Side-chain replacements at a minibinder interface

The starting design is a helical minibinder of 73 residues that rests its first and third helices, and the loops beside them, against the target. The target is a protein chain annotated as "RNA signal recognition particle 4.5S RNA". All structures and outcomes here are model predictions, and experiments might show different effects on binding.

Target sequence: MSYIDGFVIAVPTANKQKFIEHARHFDSLFIELGATRVIEAWGDDVPDGKVTDFSRAVQATAEETVAFSWVEWPDKATRHAGMKKMMEDPRMDPSTPGNPPMPFDGKRMIFGGFEPVVEVTA

Starting design: MSDEEKKKLAIRLLREIKWLGYDVPAVDEEGMDADELIAEVRSTVKAIREDPDNHNLSFFDFIVKQYEPLLYN

Predicted structure:
């Protein structure tokens, strides 16, 4: 049974290129640790709601764009082991020389783990 | 786990917390022993959890959970 870690992120629109570079720098580590796919999606057609929407979920300002991102794992056990190994990997240490700074407010980032309950493929 | 490994992990966690944008007090990495650093991490985590202005702790709590053997063992 596959497994998903999901993220919703308010990213300063001016930081789009920095966001892409940061993601490229770190996302290959997920693959090395057993993930099958990583997607970083930049908000393009994100409708406004009246009470809830993607932007409100992360308190995005007018100067920010919502990113919708996820990591696909082959199963929950592989995800658990991979996330634990990431804690220990010096490449994920914020102090490691050459690691780019976070181009968004990490405190507003929403995160969660999800078990797929329906999967339909082409 | 050696005292040096414990210090390294405690310092690593403080760096990650600060990287996410939370308020983290300065620590004397060379002058503090492992027990002192772990106590500082526990205090920092408690303060962050208790601060009503920290409205979203979803990723923070996930990160801290990975360090539970260090913090509460």
């Amino acid at each position: 049974m596959s497994y998903i870690d999901g993220f919703v992120i308010a990213v300063p629109t001016a930081n789009k290129q920095k966001f892409i570079e940061h993601a490229r720098h770190f996302d290959s580590l997920f693959i090395e640790l057993g993930a099958t796919r990583v997607i970083e999606a930049w908000g393009d057609d994100v409708p406004d709601g009246k009470v809830t929407d993607f932007s409100r979920a992360v308190q995005a300002t007018a100067e920010e764009t919502v990113a919708f991102s996820w990591v696909e794992w082959p199963d929950k056990a592989t995800r658990h082991a991979g996330m634990k190994k990431m804690m220990e990997d010096p490449r994920m240490d914020p102090s490691t020389p050459g690691n780019p700074p976070m181009p968004f407010d990490g405190k507003r980032m929403i995160f969660g783990g999800f078990e797929p309950v329906v999967e339909v493929t082409a | 786990m050696s005292d040096e490994e414990k210090k390294k992990l405690a310092i690593r966690l403080l760096r990650e917390i600060k990287w996410l944008g939370y308020d983290v007090p300065a620590v004397d990495e060379e002058g503090m022993d492992a027990d002192e650093l772990i106590a500082e991490v526990r205090s920092t985590v408690k303060a962050i959890r208790e601060d009503p202005d920290n409205h979203n702790l979803s990723f923070f709590d996930f990160i801290v959970k990975q360090y539970e053997p260090l913090l509460y063992n």

On binder helix 1, R12 hydrogen bonds to the backbone of target M86, M87 and D89, while R15 forms a salt bridge with target D93. Binder E16 and W19 lie against target P94, and binder L20, Y22 and N56 meet the target around K107. On helix 3, S58 hydrogen bonds to the backbone of target F111, and binder F59, F62, Q66 and Y67 cover a nonpolar patch formed by target M83, M87, M109 and F111.

(1) Replacing R with V at position 15 and S with A at position 58 gives a mutant that ranks far lower than the start. V15 still touches target P94 but loses the salt bridge to D93 and the hydrogen bond to S95. A58 has no hydroxyl to offer the backbone of target F111. Either loss of polar contact could account for the fall, and the start remains the running best.

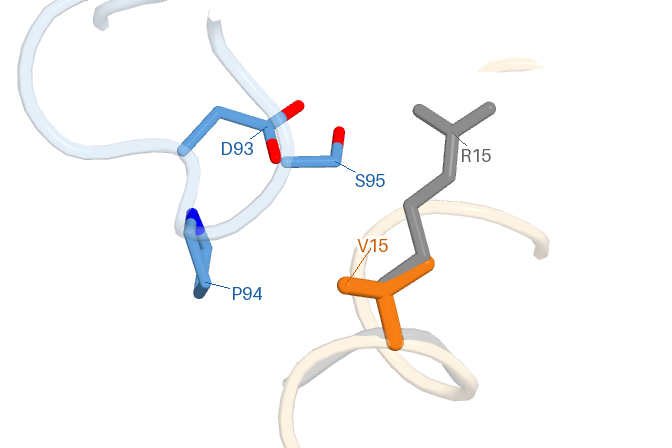
R to V at position 15, with the old side chain in gray, the new one in orange and target D93, P94 and S95 in blue. Only one of the repeated predictions is pictured each time, with dashes for its possible hydrogen bonds; the text follows the consensus of the predictions, so the two can differ.

(2) With H to P at position 55 and F to Y at position 59, the mutant ranks higher and becomes the running best. H55 has no stable contact, whereas P55 rests against target K107 and R108, and its ring may also stiffen the binder loop. Y59 keeps an aromatic ring on target M109 and F111 and reaches F7 as well. Binder G21 gains a backbone hydrogen bond to target K107. Both replacements carry forward, their separate contributions unresolved.

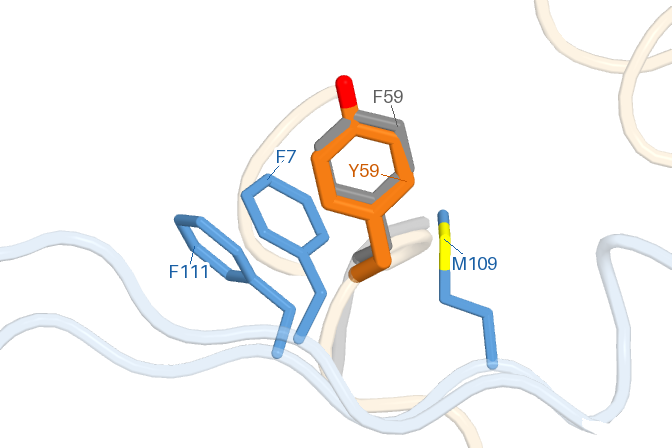
F to Y at position 59, beside target F7, M109 and F111.

(3) The mutant combining W to K at position 19, N to Y at position 56 and Y to I at position 59 ranks far lower than the running best. K19 lacks the broad ring that reaches target H22 and F26. Y56 hydrogen bonds to the backbone of target R108 but no longer to K107, and I59 falls short of target F7. The cost may be spread over all three sites.

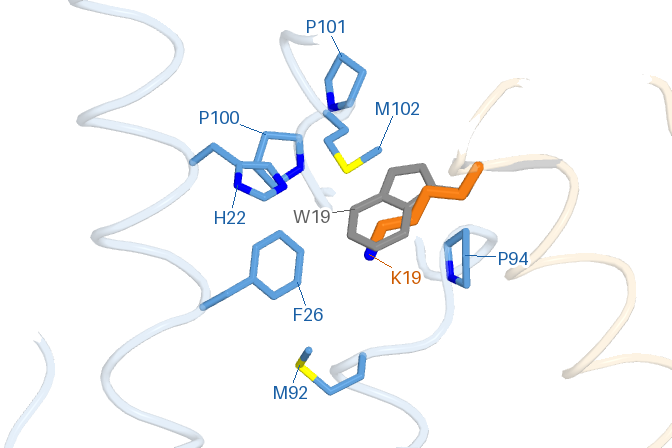
W to K at position 19, among target H22, F26, P94 and M102.

(4) L to F at position 20, S to E at position 58 and Y to F at position 59 together rank far lower. The mutant cannot be placed reliably on the target, so its contacts are unknown. One possibility is that a long, charged glutamate fits poorly where the small S58 meets the backbone of target F111.

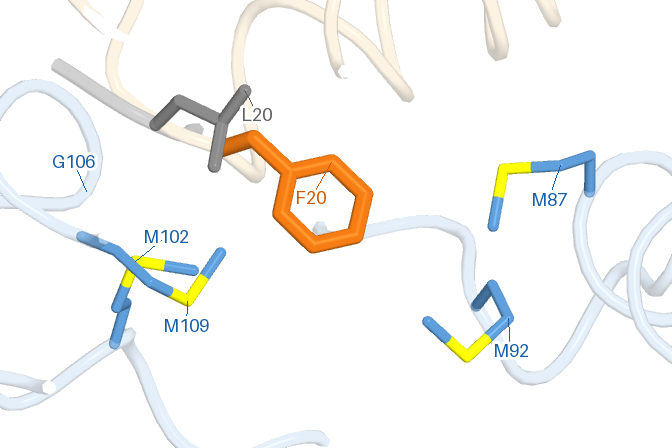
L to F at position 20, with target M102, G106 and M109.

(5) After R to T at position 12 and I to L at position 63, the design ranks lower. Arginine extends hydrogen bond donors to the backbone of target M86, M87 and D89, but the short T12 only grazes target D93. L63 gains contact with target M87, which apparently does not make up the difference.

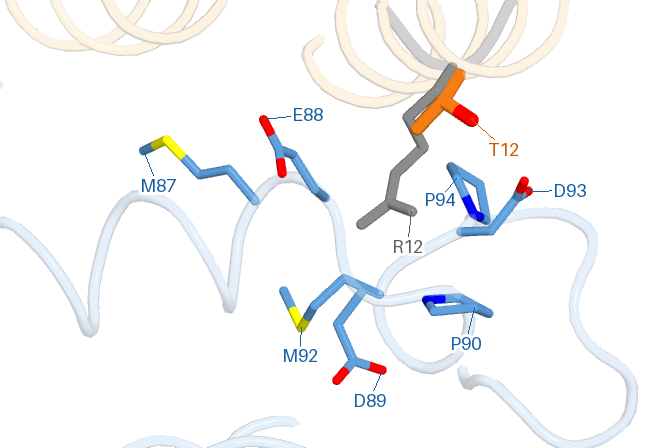
R to T at position 12, facing target M87, D89, M92 and D93.

(6) A mutant with R to T at position 12, D to E at position 53 and N to S at position 56 ranks far lower. T12 leans on target M87 without arginine's hydrogen bonds, and S56 loses those that asparagine makes to the backbone of target K107 and R108. Position 53 has no lasting contact in either form, so the lost bonds are the likelier cause.

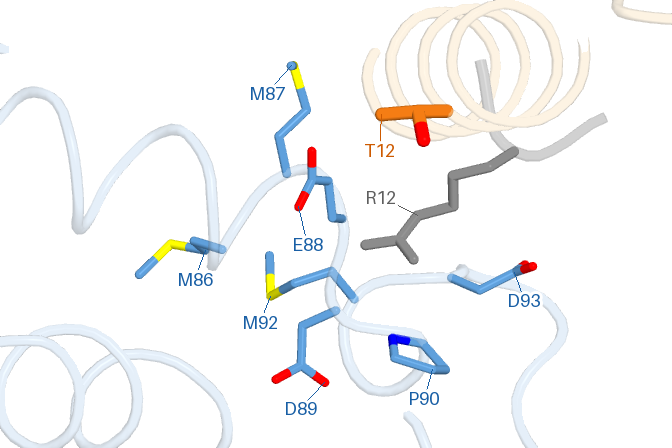
R to T at position 12, near target M86, M87 and D89.

(7) V to A at position 41, Y to F at position 59 and I to L at position 63 leave the rank about the same, and none is retained. Positions 41 and 63 make no consistent contact here. F59 stays on target M109 and F111 but loses F7. This suggests that the tyrosine hydroxyl is dispensable and hints, without isolating it, that P55 matters more in mutant 2.

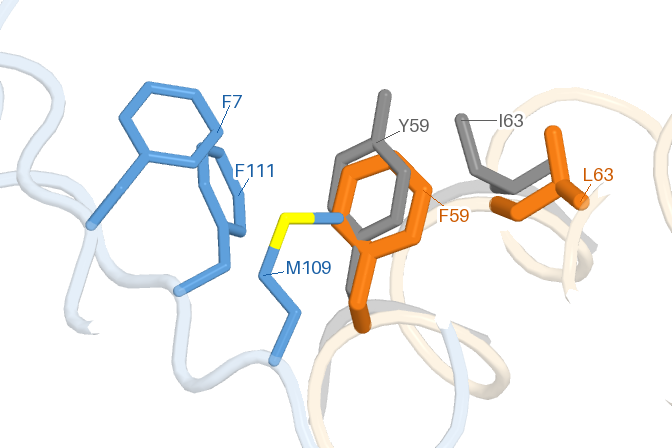
Y to F at position 59 and I to L at position 63, with target F7, M109 and F111.

(8) Pairing R to G at position 15 with F to W at position 62 lowers the rank. Glycine gives up the salt bridge to target D93 and the hydrogen bond to S95, and it generally destabilizes helices. W62 keeps target M83 and F111 but loses R79. Nearby, binder S58 loses its bond to target F111, perhaps because the larger ring shifts helix 3.

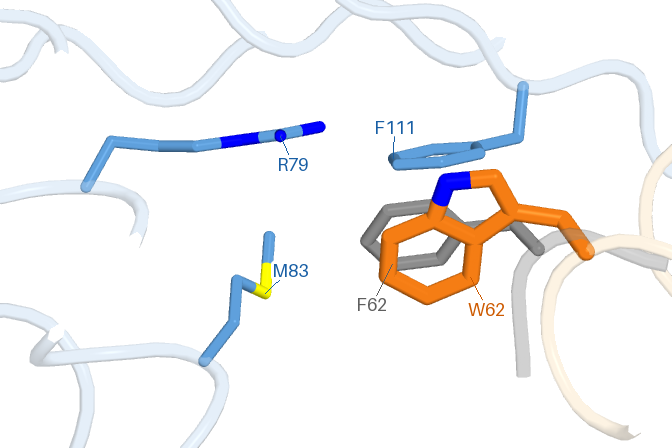
F to W at position 62, beside target R79, M83 and F111.

(9) With R to S at position 15 and L to F at position 20, the mutant ranks lower. S15 only brushes target D93, P94 and S95. F20 adds packing against target G106 and M109, but its backbone bond to G106 disappears, as does that from binder G21 to target K107. The added nonpolar contact seems a poor exchange for these polar interactions.

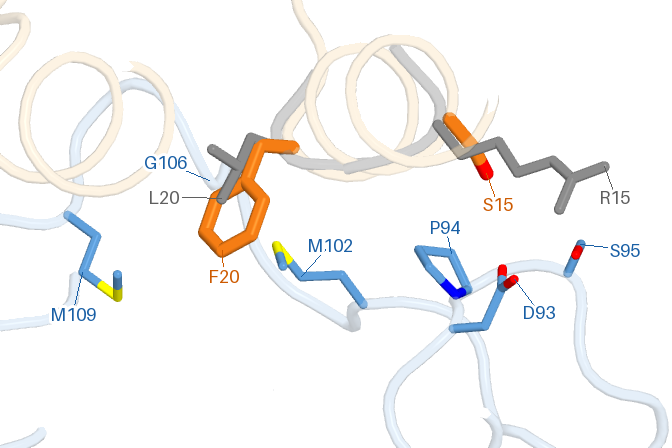
L to F at position 20 and R to S at position 15, with target D93, S95, M102, G106 and M109.

(10) The mutant carrying W to E at position 19, F to H at position 62 and Q to M at position 66 ranks higher and becomes the running best. E19 gives up target H22 and F26, keeps P94 and M102, and adds a hydrogen bond to the M102 backbone. Glutamate can accept such a bond, which the lysine of mutant 3 cannot. H62 retains target M83 and F111, though not R79. Flexible, nonpolar M66 settles against target M83 and M87, which glutamine only skims. The new bond and the fuller packing are both plausible contributors, and all three replacements carry forward.

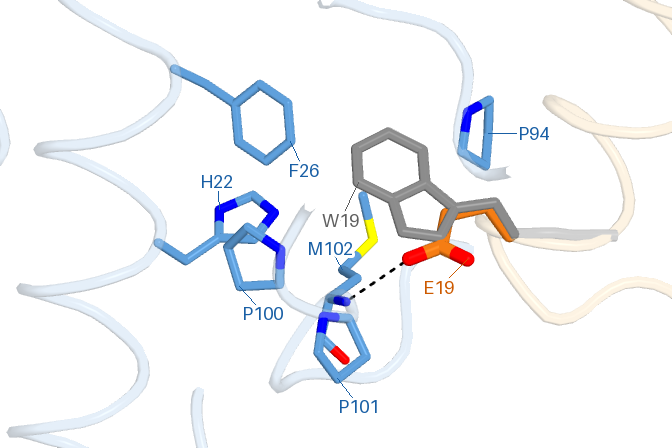
W to E at position 19, among target H22, F26, P94 and M102.

(11) D to E at position 3 with R to T at position 12 ranks far lower than the new running best. Position 3 has no steady contact before or after. T12 hydrogen bonds to target D93 but loses the backbone of M86, M87 and D89, which is the probable cause.

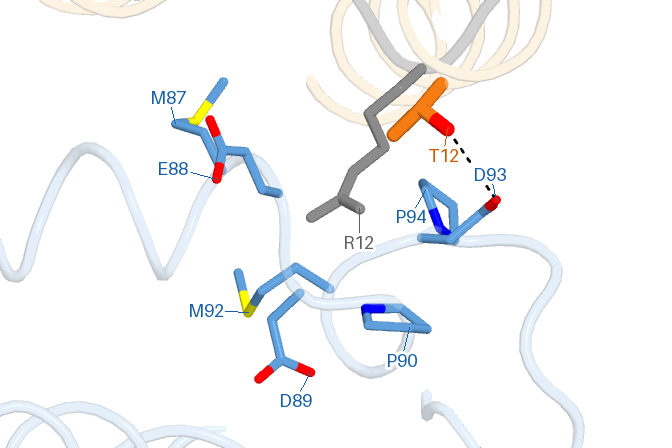
R to T at position 12, with target M87, D89 and D93.

(12) Combining R to T at position 12, E to I at position 16 and V to A at position 41 leaves the rank roughly level, and the running best stands. Arginine's hydrogen bonds are again absent, but T12 lies against target M92 and D93, while I16 touches target M92 as well as P94. A41 stays clear of the interface. Nonpolar packing around target M92 may compensate for the missing arginine.

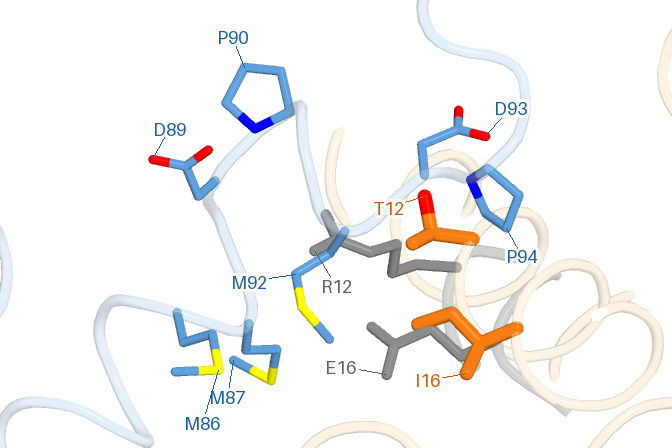
R to T at position 12 and E to I at position 16, near target M92, D93 and P94.

(13) With K to R at position 7, K to R at position 8 and E to I at position 16, the design ranks lower. Neither new arginine engages the target, and I16 here touches only target P94, as glutamate does. Binder R12 trades its bond to target M86 for one to E88, and binder G21 and N56 lose bonds to target K107 and R108, respectively. Other contacts are gained at target M87, so the cause is unclear.

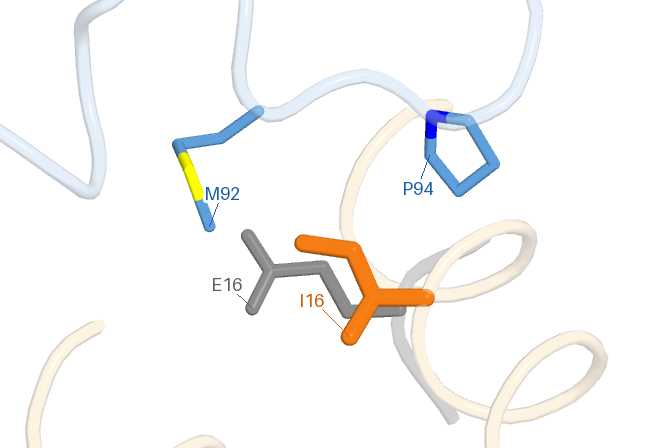
E to I at position 16, beside target M92 and P94.

(14) Y to W at position 22, N to Y at position 54 and Y to W at position 59 yield a mutant that ranks far lower. W22 stays on target K107, Y54 finds no stable partner, and W59 adds contact with target M83. However, binder N56 loses its bonds to the backbone of target K107 and R108, and binder P55 leaves R108. The bulkier rings may displace this binder loop.

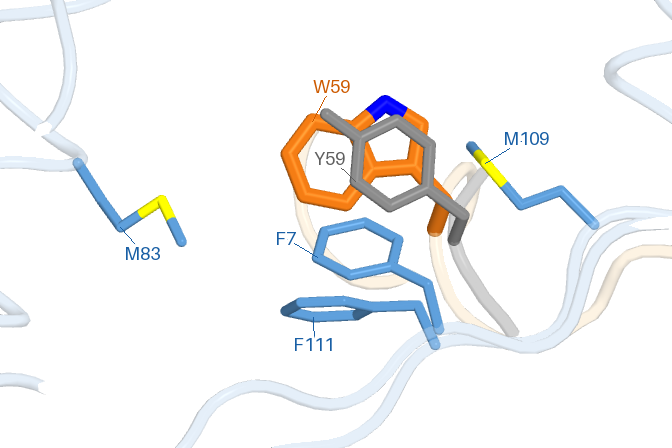
Y to W at position 59, with target F7, M83, M109 and F111.

(15) The mutant with R to M at position 12, S to F at position 58 and H to F at position 62 ranks far lower. No dependable bound arrangement emerges to explain this. Chemically, M12 and F58 cannot reproduce the side-chain hydrogen bonds that arginine and serine make to the target backbone.

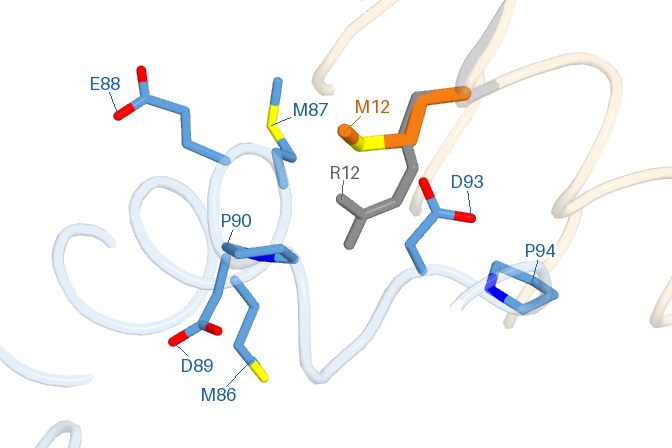
R to M at position 12, laid onto the earlier design's pose near target M86, M87, D89 and D93.

(16) When K to R at position 8 accompanies R to T at position 12, the design ranks far lower. T12 touches target M87 without bonding to the backbone, and binder M66 loses contact with that same methionine. R8 makes no steady contact, so an arginine one helical turn away appears to be no substitute for R12.

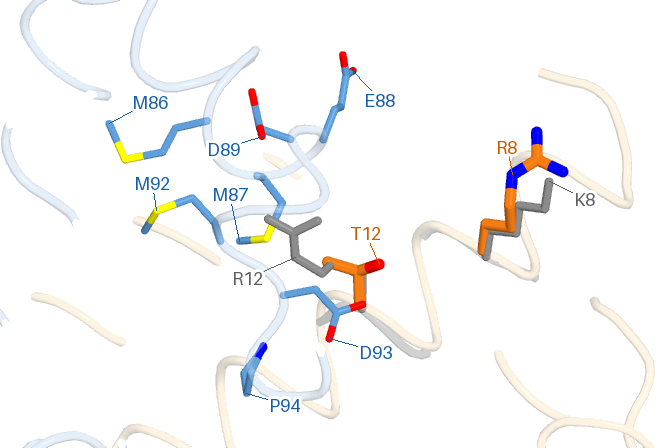
R to T at position 12 and K to R at position 8, with target M86, M87, D89 and D93.

(17) R to T at position 12 and N to Y at position 54 together rank far lower. T12 makes only glancing contact with target M87 and D93. Y54 lies against target K107, but binder N56 loses its bond to that residue, and binder M66 parts from target M87. The lost hydrogen bonds probably outweigh the contacts gained.

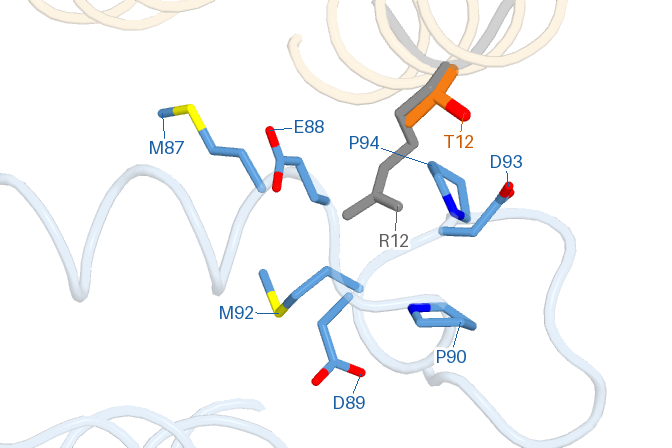
R to T at position 12, opposite target M87, D89, M92 and D93.

The best design overall is mutant 10, which ranks far higher than the start and has a confidently predicted interface. It carries W to E at position 19, H to P at position 55, F to Y at position 59, F to H at position 62 and Q to M at position 66.

Final design: MSDEEKKKLAIRLLREIKELGYDVPAVDEEGMDADELIAEVRSTVKAIREDPDNPNLSYFDHIVKMYEPLLYN

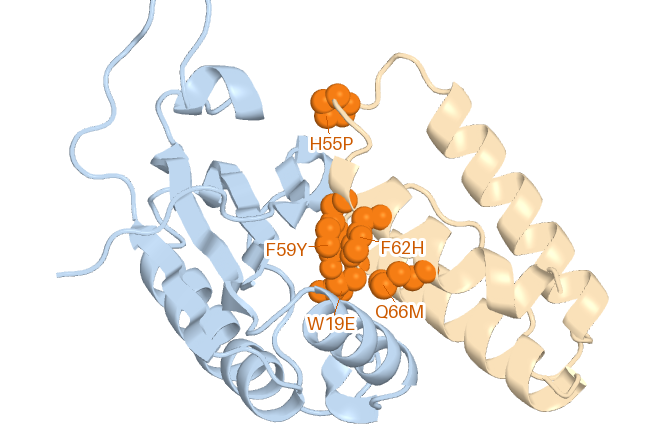
The final complex, with the target in pale blue, the binder in pale orange and the side chains that differ from the start as orange spheres.

The predictions favor a binder that hydrogen bonds to this target's exposed backbone and covers its methionine-rich surface. On helix 1, that means arginine at position 12 for the backbone of target M86, M87 and D89, arginine at position 15 for target D93 and S95, and an acceptor such as glutamate at position 19 for the backbone of target M102. Binder L20 and G21 pair their backbone with the target's around K107. Compact polar residues suit positions 56 and 58, with asparagine bonding to target K107 and R108 and serine to target F111.

For packing, the favored set is proline at position 55 against target K107 and R108, tyrosine or phenylalanine at position 59 over target M109 and F111, histidine at position 62 against target M83 and F111, and methionine at position 66 on target M83 and M87. These preferences are inferred from replacements made in groups.

The predictions disfavor shortening either arginine, although threonine at position 12 is tolerated in the mutant that also carries I16 and A41. Mutants that replace N56 or S58, or that introduce phenylalanine at position 20 or tryptophan at position 59 or 62, all rank lower. Extra bulk is best avoided where it costs hydrogen bonds to the target backbone.